# Mutating a minibinder against a bacterial DUF4256 protein

The surface covered by the binder, on a bacterial DUF4256 domain-containing protein, comprised an exposed strand edge, a largely hydrophobic patch beside it, and a helix bearing acidic side chains.

Target sequence: MIGHDKQTGLFTFCDCSAESPMGRRSVCYDRAVLDARKEHKPQGSAVELAAEMGIDLLTEEQYRGLQKLGEFDAKTSSWVKTPPDVRSLGGALFCDRRYGRVFMYHNGAQSHYAARGFRSLHSL

Starting binder, 72 residues: DLFEEVKEKLLKFYSKRFKNGTLSELDDGNAYEIKSGDKTYLFYKVDDDRFEIYFEIKGKPPVIFNFLLISR

Predicted complex (target, then binder):
Amino acid sequence: MIGHDKQTGLFTFCDCSAESPMGRRSVCYDRAVLDARKEHKPQGSAVELAAEMGIDLLTEEQYRGLQKLGEFDAKTSSWVKTPPDVRSLGGALFCDRRYGRVFMYHNGAQSHYAARGFRSLHSL
Amino acid sequence: DLFEEVKEKLLKFYSKRFKNGTLSELDDGNAYEIKSGDKTYLFYKVDDDRFEIYFEIKGKPPVIFNFLLISR
Repeated sequence: MIGHDKQTGLFTFCDCSAESPMGRRSVCYDRAVLDARKEHKPQGSAVELAAEMGIDLLTEEQYRGLQKLGEFDAKTSSWVKTPPDVRSLGGALFCDRRYGRVFMYHNGAQSHYAARGFRSLHSL
Repeated sequence: DLFEEVKEKLLKFYSKRFKNGTLSELDDGNAYEIKSGDKTYLFYKVDDDRFEIYFEIKGKPPVIFNFLLISR
């Protein structure tokens, strides 16, 4: 607020689908691990698809903020923006809601599962 | 009007990303489509504070988001 950084006039929208639809599930984390696969390639990657649409994956903080607005990912799970130190070691982070609680997990960035998708914000 | 502001910003953003794309206005101004090659970007007004975005590559399932306004 103070100084040189002002944010005015922007709208922030968040994905309000209770569960990620099929078209944005079964994705690995990013393009690098997508291109490295020779077998069982997923349809795409979360980071690449988000970039194609000009949107971003939720950070863990943003994901937890979304979960305060409703009950999301009771059946699906969502990759979240993974810190560089975790990603540089081959991992990635995802979140879901189970037992009324929000959990964060890790897996290899190359992994993909039918229920694993991603969520995003759109700032305009 | 909120949708008009969102529409203007979305069209500006996606027109830059889909060079030489063909813009179509649909559903009496409630939806807009930009086609470029085998890619289609579509957004549709659902409510005053909600819209849907579809991104489709021909022959693949569409990527769909239901976006809800959470802050200004």

The binder's fifth strand paired with the target's strand along T12 to C16, while its first helix and fourth strand lay over the adjoining surface. All structures and changes in binding described here were computed, not measured. Residues belong to the binder unless identified as the target's.

## Trial 1: F55L/L69M/R72K

F55, in the fourth strand, rested on target E52 and M53; L69, in the fifth, on target F11 and F13; and terminal R72 on target F11. The variant was expected to be a weaker binder than the starting design. L55 kept its partners, but M69 and K72 both lost target F11. Poorer coverage of that ring may have contributed.

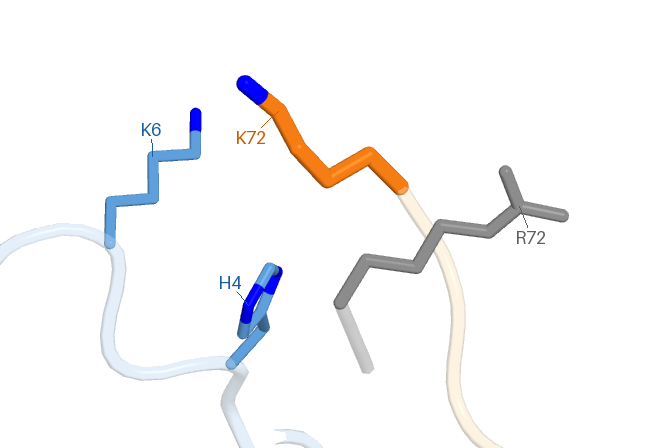
R72K near target H4 and K6, with the old binder overlaid on the new pose (old side chain gray, new orange, target residues blue). Dashes in these pictures mark polar contacts in a single prediction; the text follows the consensus of the predictions, so the two can differ.

## Trial 2: Y14I/N66F

Helix residue Y14 hydrogen-bonded to target H122 and the backbone of target M53, and N66 paired with the backbone of target C16. By the score, this design was inferior. I14 made no lasting contact, and F66 only grazed target C14 and D15. Either loss of hydrogen bonding could have been responsible.

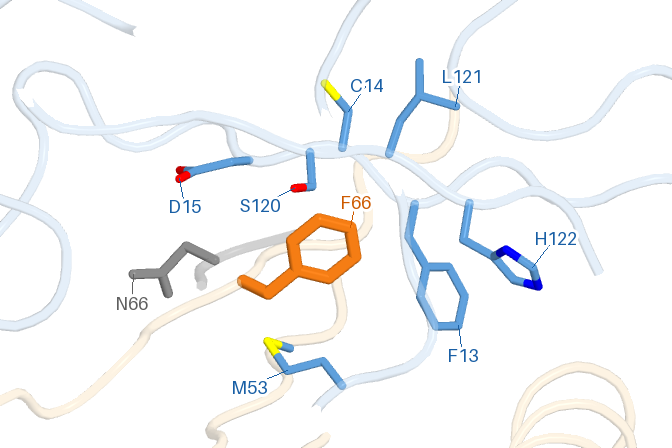
N66F with target F13, C14, D15 and H122.

## Trial 3: F13I/N66Q/F67W

F13 touched target G54 from the helix, N66 paired with target C16, and F67 sat among target F13, C14, D15, I55, L121 and H122. Predicted binding was essentially unchanged. I13 made little contact, Q66 preserved the pairing, and W67 kept all the old partners while adding target S120. The site apparently had room for a larger aromatic ring.

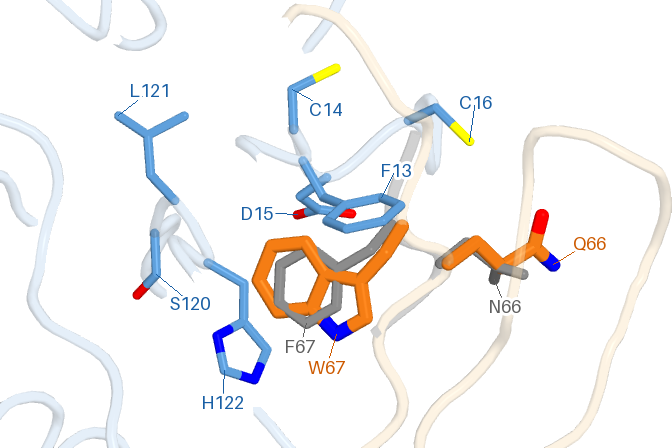
F67W and N66Q with target F13, D15, C16 and H122.

## Trial 4: I57R/V63A

I57, in the fourth strand, had no stable target contact, while V63, in the fifth, touched target R24, L49 and M53. This variant was expected to be a stronger binder and became the running best. R57 lay against target L49 and formed a salt bridge with target E52; A63 retained only target L49. Matching the acidic helix with a positive charge was a plausible cause, although neither mutation was tested alone.

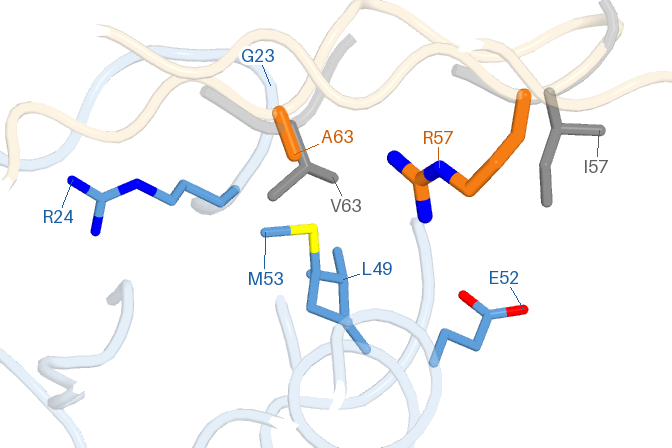
V63A and I57R with target R24, L49, E52 and M53.

## Trial 5: F55Y/A63I

F55 lay on target E52 and M53, and A63 on target L49. The score put this variant about level with the running best. Y55 added a hydrogen bond to target E52, and I63 reached target R24 and M53, but K39 lost its salt bridge to target E52. Gains and losses may have cancelled.

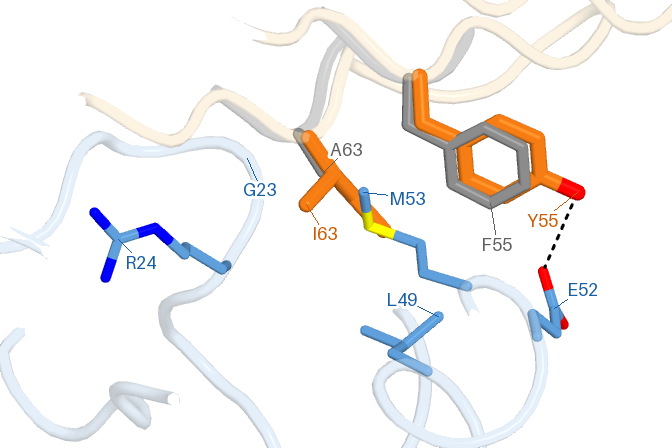
A63I and F55Y with target R24, L49, E52 and M53.

## Trial 6: I64L/F65L

In the fifth strand, I64 touched target P21 and hydrogen-bonded through its backbone to target R24. F65 nestled among target R24, L49, M53, I55 and F118. A much weaker binder was expected from this pair. L64 kept only its backbone bond, L65 reached only target M53 and I55, and Y14 lost target H122. Leucine probably underfilled the space occupied by the ring.

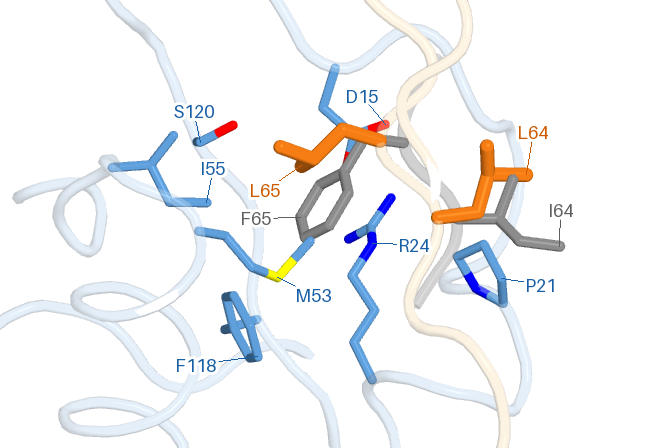
F65L and I64L with target P21, R24, M53, I55 and F118.

## Trial 7: D49K/F55V

Loop residue D49 only brushed target F13, while F55 covered target E52 and M53. The prediction hardly moved. K49 remained peripheral, and V55 still touched target M53, suggesting that position 55 did not need a ring.

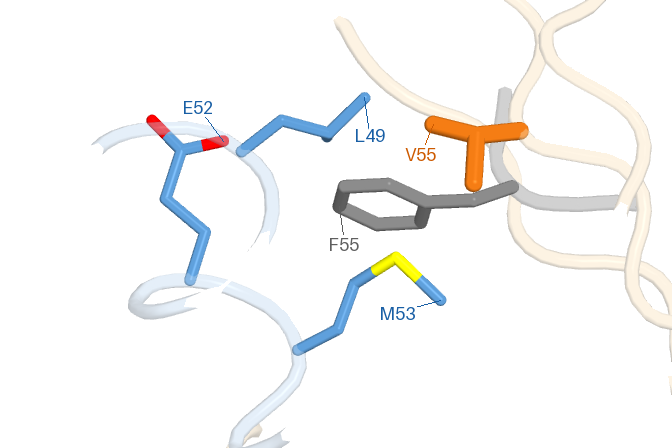
F55V with target L49, E52 and M53.

## Trial 8: E5D/R72L

E5 leaned on target F11 from the helix; R72 had no persistent contact in the running best. The variant was neither superior nor inferior by the score. D5 kept its partner, and L72 reached target C14, L58, Q62 and L66. Contacts made by a mobile chain end may have been worth little.

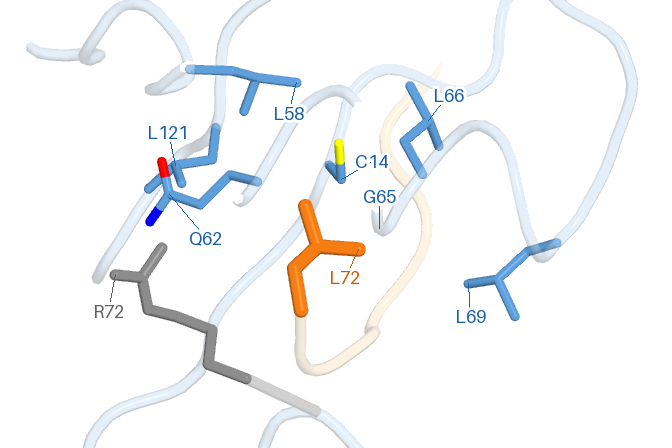
R72L with target C14, L58, Q62 and L66.

## Trial 9: R50I/K60L/F67R

R50, in the fourth strand, skimmed target C16, and loop residue K60 skimmed target Q43. F67 filled its site between target F13, I55 and H122. The result was far inferior by the score. I50 and L60 made little or no contact, R67 barely reached the target's strand, and Y14 lost target H122. Placing a charge in a largely nonpolar site was the likeliest cause.

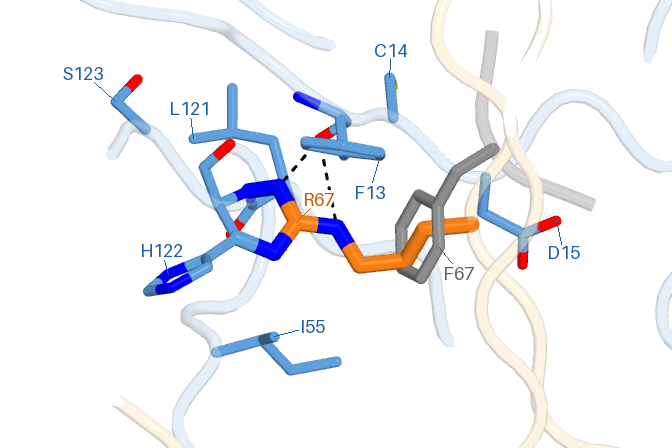
F67R with target F13, C14, D15, I55 and H122.

## Trial 10: L2I/F51L

L2, at the start of the helix, touched target F11, and F51, in the fourth strand, touched target F13. Expected binding stayed about the same. I2 drew back from its partner while L51 stayed in contact, so a smaller hydrophobic side chain seemed sufficient at 51.

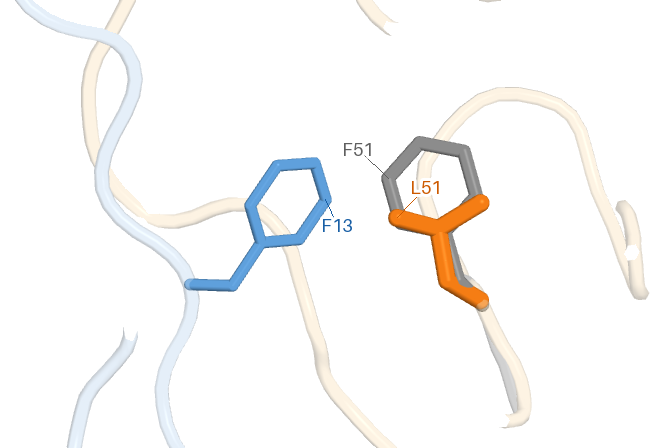
F51L with target F13.

## Trial 11: P61A/F67L/L68F

Loop residue P61 grazed target G23 and Q43, F67 occupied its site beside target F13 and H122, and L68 paired with target C14 while touching target C16. This design was expected to be a far weaker binder. A61 and F68 reproduced the old contacts, but L67 kept only target F13. Given the tolerance for tryptophan, position 67 appeared to need a broad ring as well as hydrophobicity.

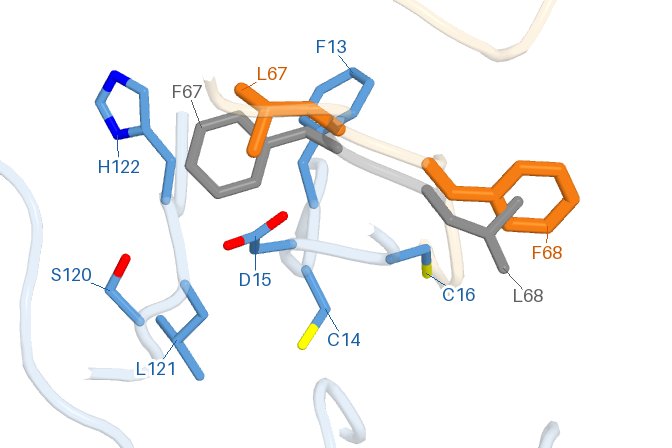
F67L and L68F with target F13, C14, C16 and H122.

## Trial 12: V6S/L69V

V6 in the helix and L69 in the fifth strand both rested on target F11 and F13. The score showed no clear difference. S6 and V69 each kept both partners, suggesting that smaller side chains could cover these rings.

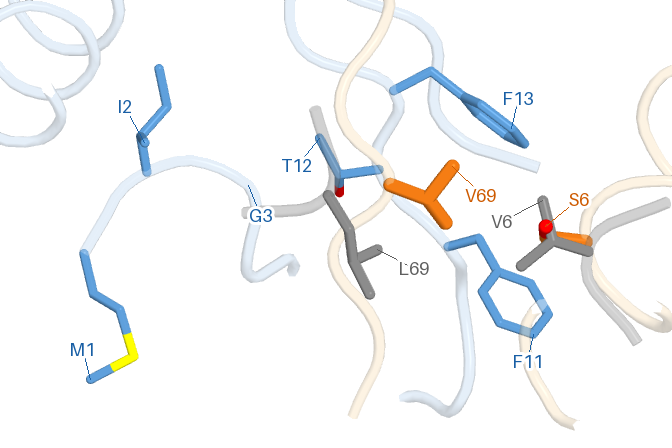
L69V and V6S with target F11, T12 and F13.

## Trial 13: L2R/F13S

L2 touched target F11, and the binder's F13 lay across target G54, H122 and L124. Predicted binding again matched the running best. R2 stayed against target F11, while S13 made no lasting contact. As with isoleucine in trial 3, the ring at 13 seemed dispensable.

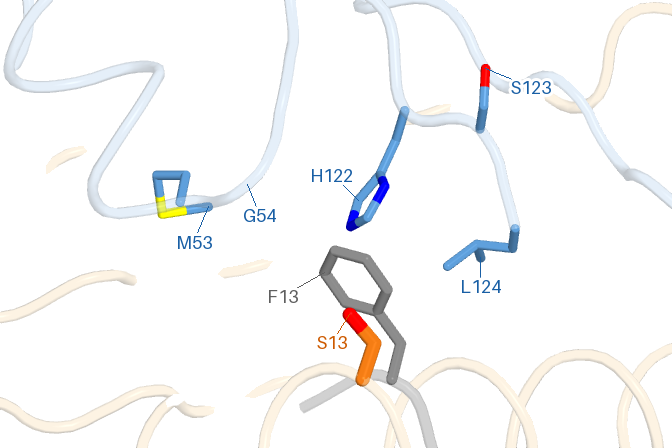
F13S with target G54, H122 and L124.

## Trial 14: F65N/L69R

F65 sat among target R24, L49, M53, I55 and F118, and L69 covered target F11 and F13. By the score, the variant was greatly inferior. N65 and R69 made only glancing contacts, and Y14 lost target H122. Polar side chains probably suited these hydrophobic surfaces poorly, though their separate costs were unknown.

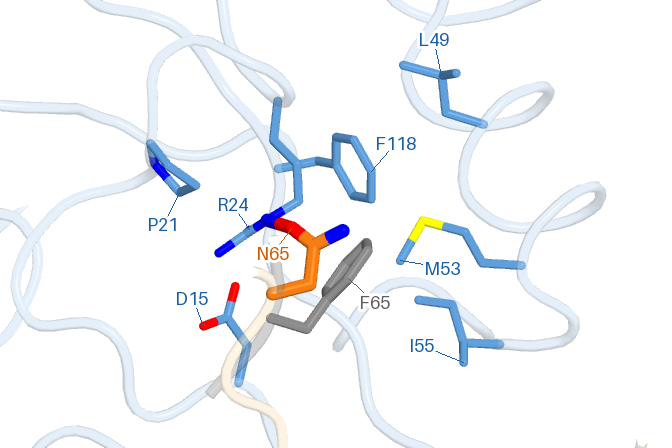
F65N with target R24, L49, M53, I55 and F118.

## Trial 15: F67E/R72L

F67 was enclosed by target residues including F13, D15, I55 and H122, while R72 lacked a regular partner. The design was expected to be a much weaker binder. E67 only brushed target C14 and C16, L72 grazed target K6, and F65 lost target R24 and F118. Since R72L had been tolerated in trial 8, F67E was the probable cause, placing a carboxylate in a nonpolar site near target D15.

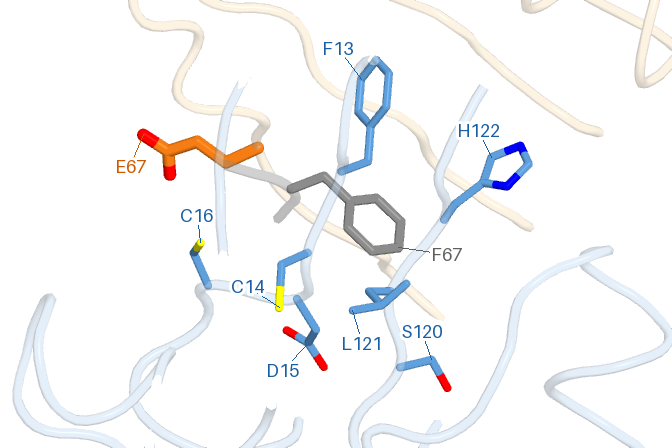
F67E with target F13, C14, D15 and H122.

## Trial 16: K9R/A63Q/I64S

Helix residue K9 touched target F11 and L124 and hydrogen-bonded to the backbone of target G9. A63 touched target L49, and I64 contacted target P21 and R24. This variant was superior by the score and became the running best. R9 added a hydrogen bond to the backbone of target L124, Q63 kept target L49, and S64 kept the backbone bond to target R24. Nearby, K60 gained a salt bridge with target E48. These polar contacts may have helped, but no single mutation could be credited.

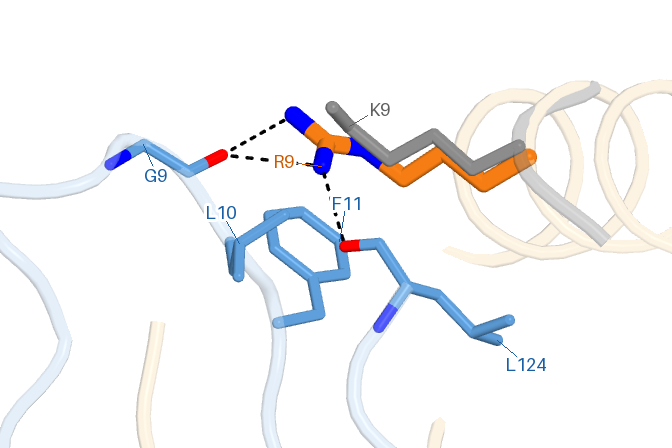
K9R with target G9, F11 and L124.

## Trial 17: P62M/Q63A

Loop residue P62 barely met target G23, and Q63 lay on target L49. A far weaker binder was expected. The pose shifted: M62 pressed against target G23, R24 and M53, A63 lost target L49, and I53 lost target M53. Alanine at 63 had been acceptable earlier, so losing a proline that shaped the loop was the more likely explanation.

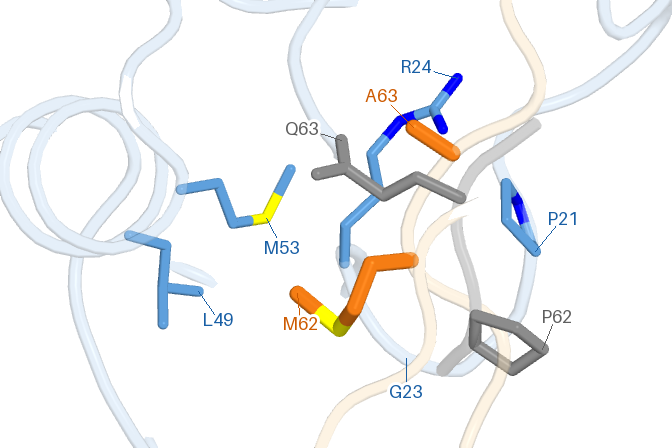
Q63A and P62M with target G23, R24, L49 and M53, the old binder overlaid on the new pose.

## Trial 18: Y14F/I70M

Y14 hydrogen-bonded to target H122, while I70 paired with target T12 and touched target I2, F13 and C14. The variant was inferior by the score. F14 had no stable contact, and M70 kept the pairing but turned toward target L66 and L69. Together with trial 2, this suggested a role for the tyrosine hydroxyl, although both trials carried a second mutation.

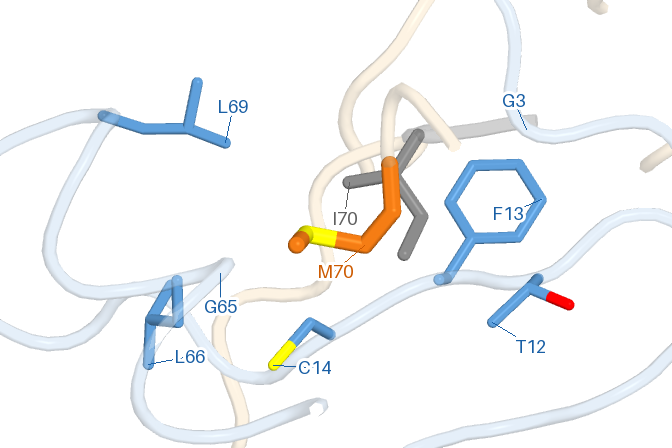
I70M with target T12, C14, L66 and L69.

## What the predictions favored

The best design came from trial 16 and carried K9R/I57R/V63Q/I64S relative to the start. It was expected to be a far stronger binder than the starting design, and its interface was predicted with confidence.

Final binder: DLFEEVKERLLKFYSKRFKNGTLSELDDGNAYEIKSGDKTYLFYKVDDDRFEIYFERKGKPPQSFNFLLISR

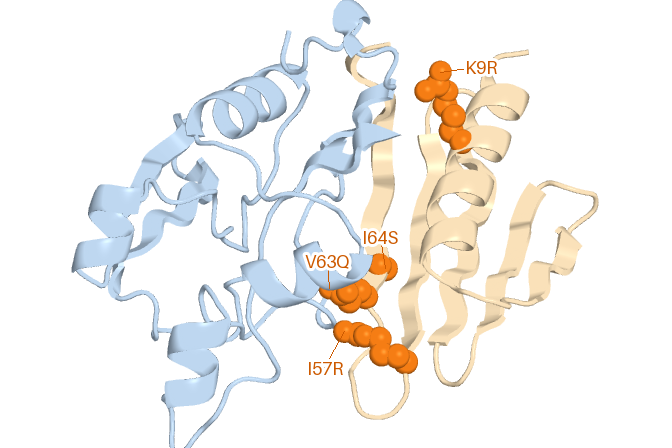
The final complex, with the target pale blue, the binder pale orange and side chains that differ from the start as orange spheres.

The predictions favored a strand paired with target T12, C14 and C16 and anchored by two aromatic side chains: phenylalanine at 65, against target M53, I55 and F118, and phenylalanine or tryptophan at 67, between target F13 and H122. Around this core they favored tyrosine at 14 for target H122, a compact hydrophobic residue at 69 for target F11 and F13, and positive charges at 57 and 60 facing target E52 and E48. Arginine at 9, reaching the backbone of target G9 and L124, was also part of an improved combination.

Positions 2, 5, 6, 13, 49, 51, 55, 63 and 72 each tolerated at least one substitution. The changes to avoid, all inferred from combined mutations, were leucine or polar residues at 65 and 67, loss of the hydroxyl at 14, a charge at 69, and replacement of the proline at 62.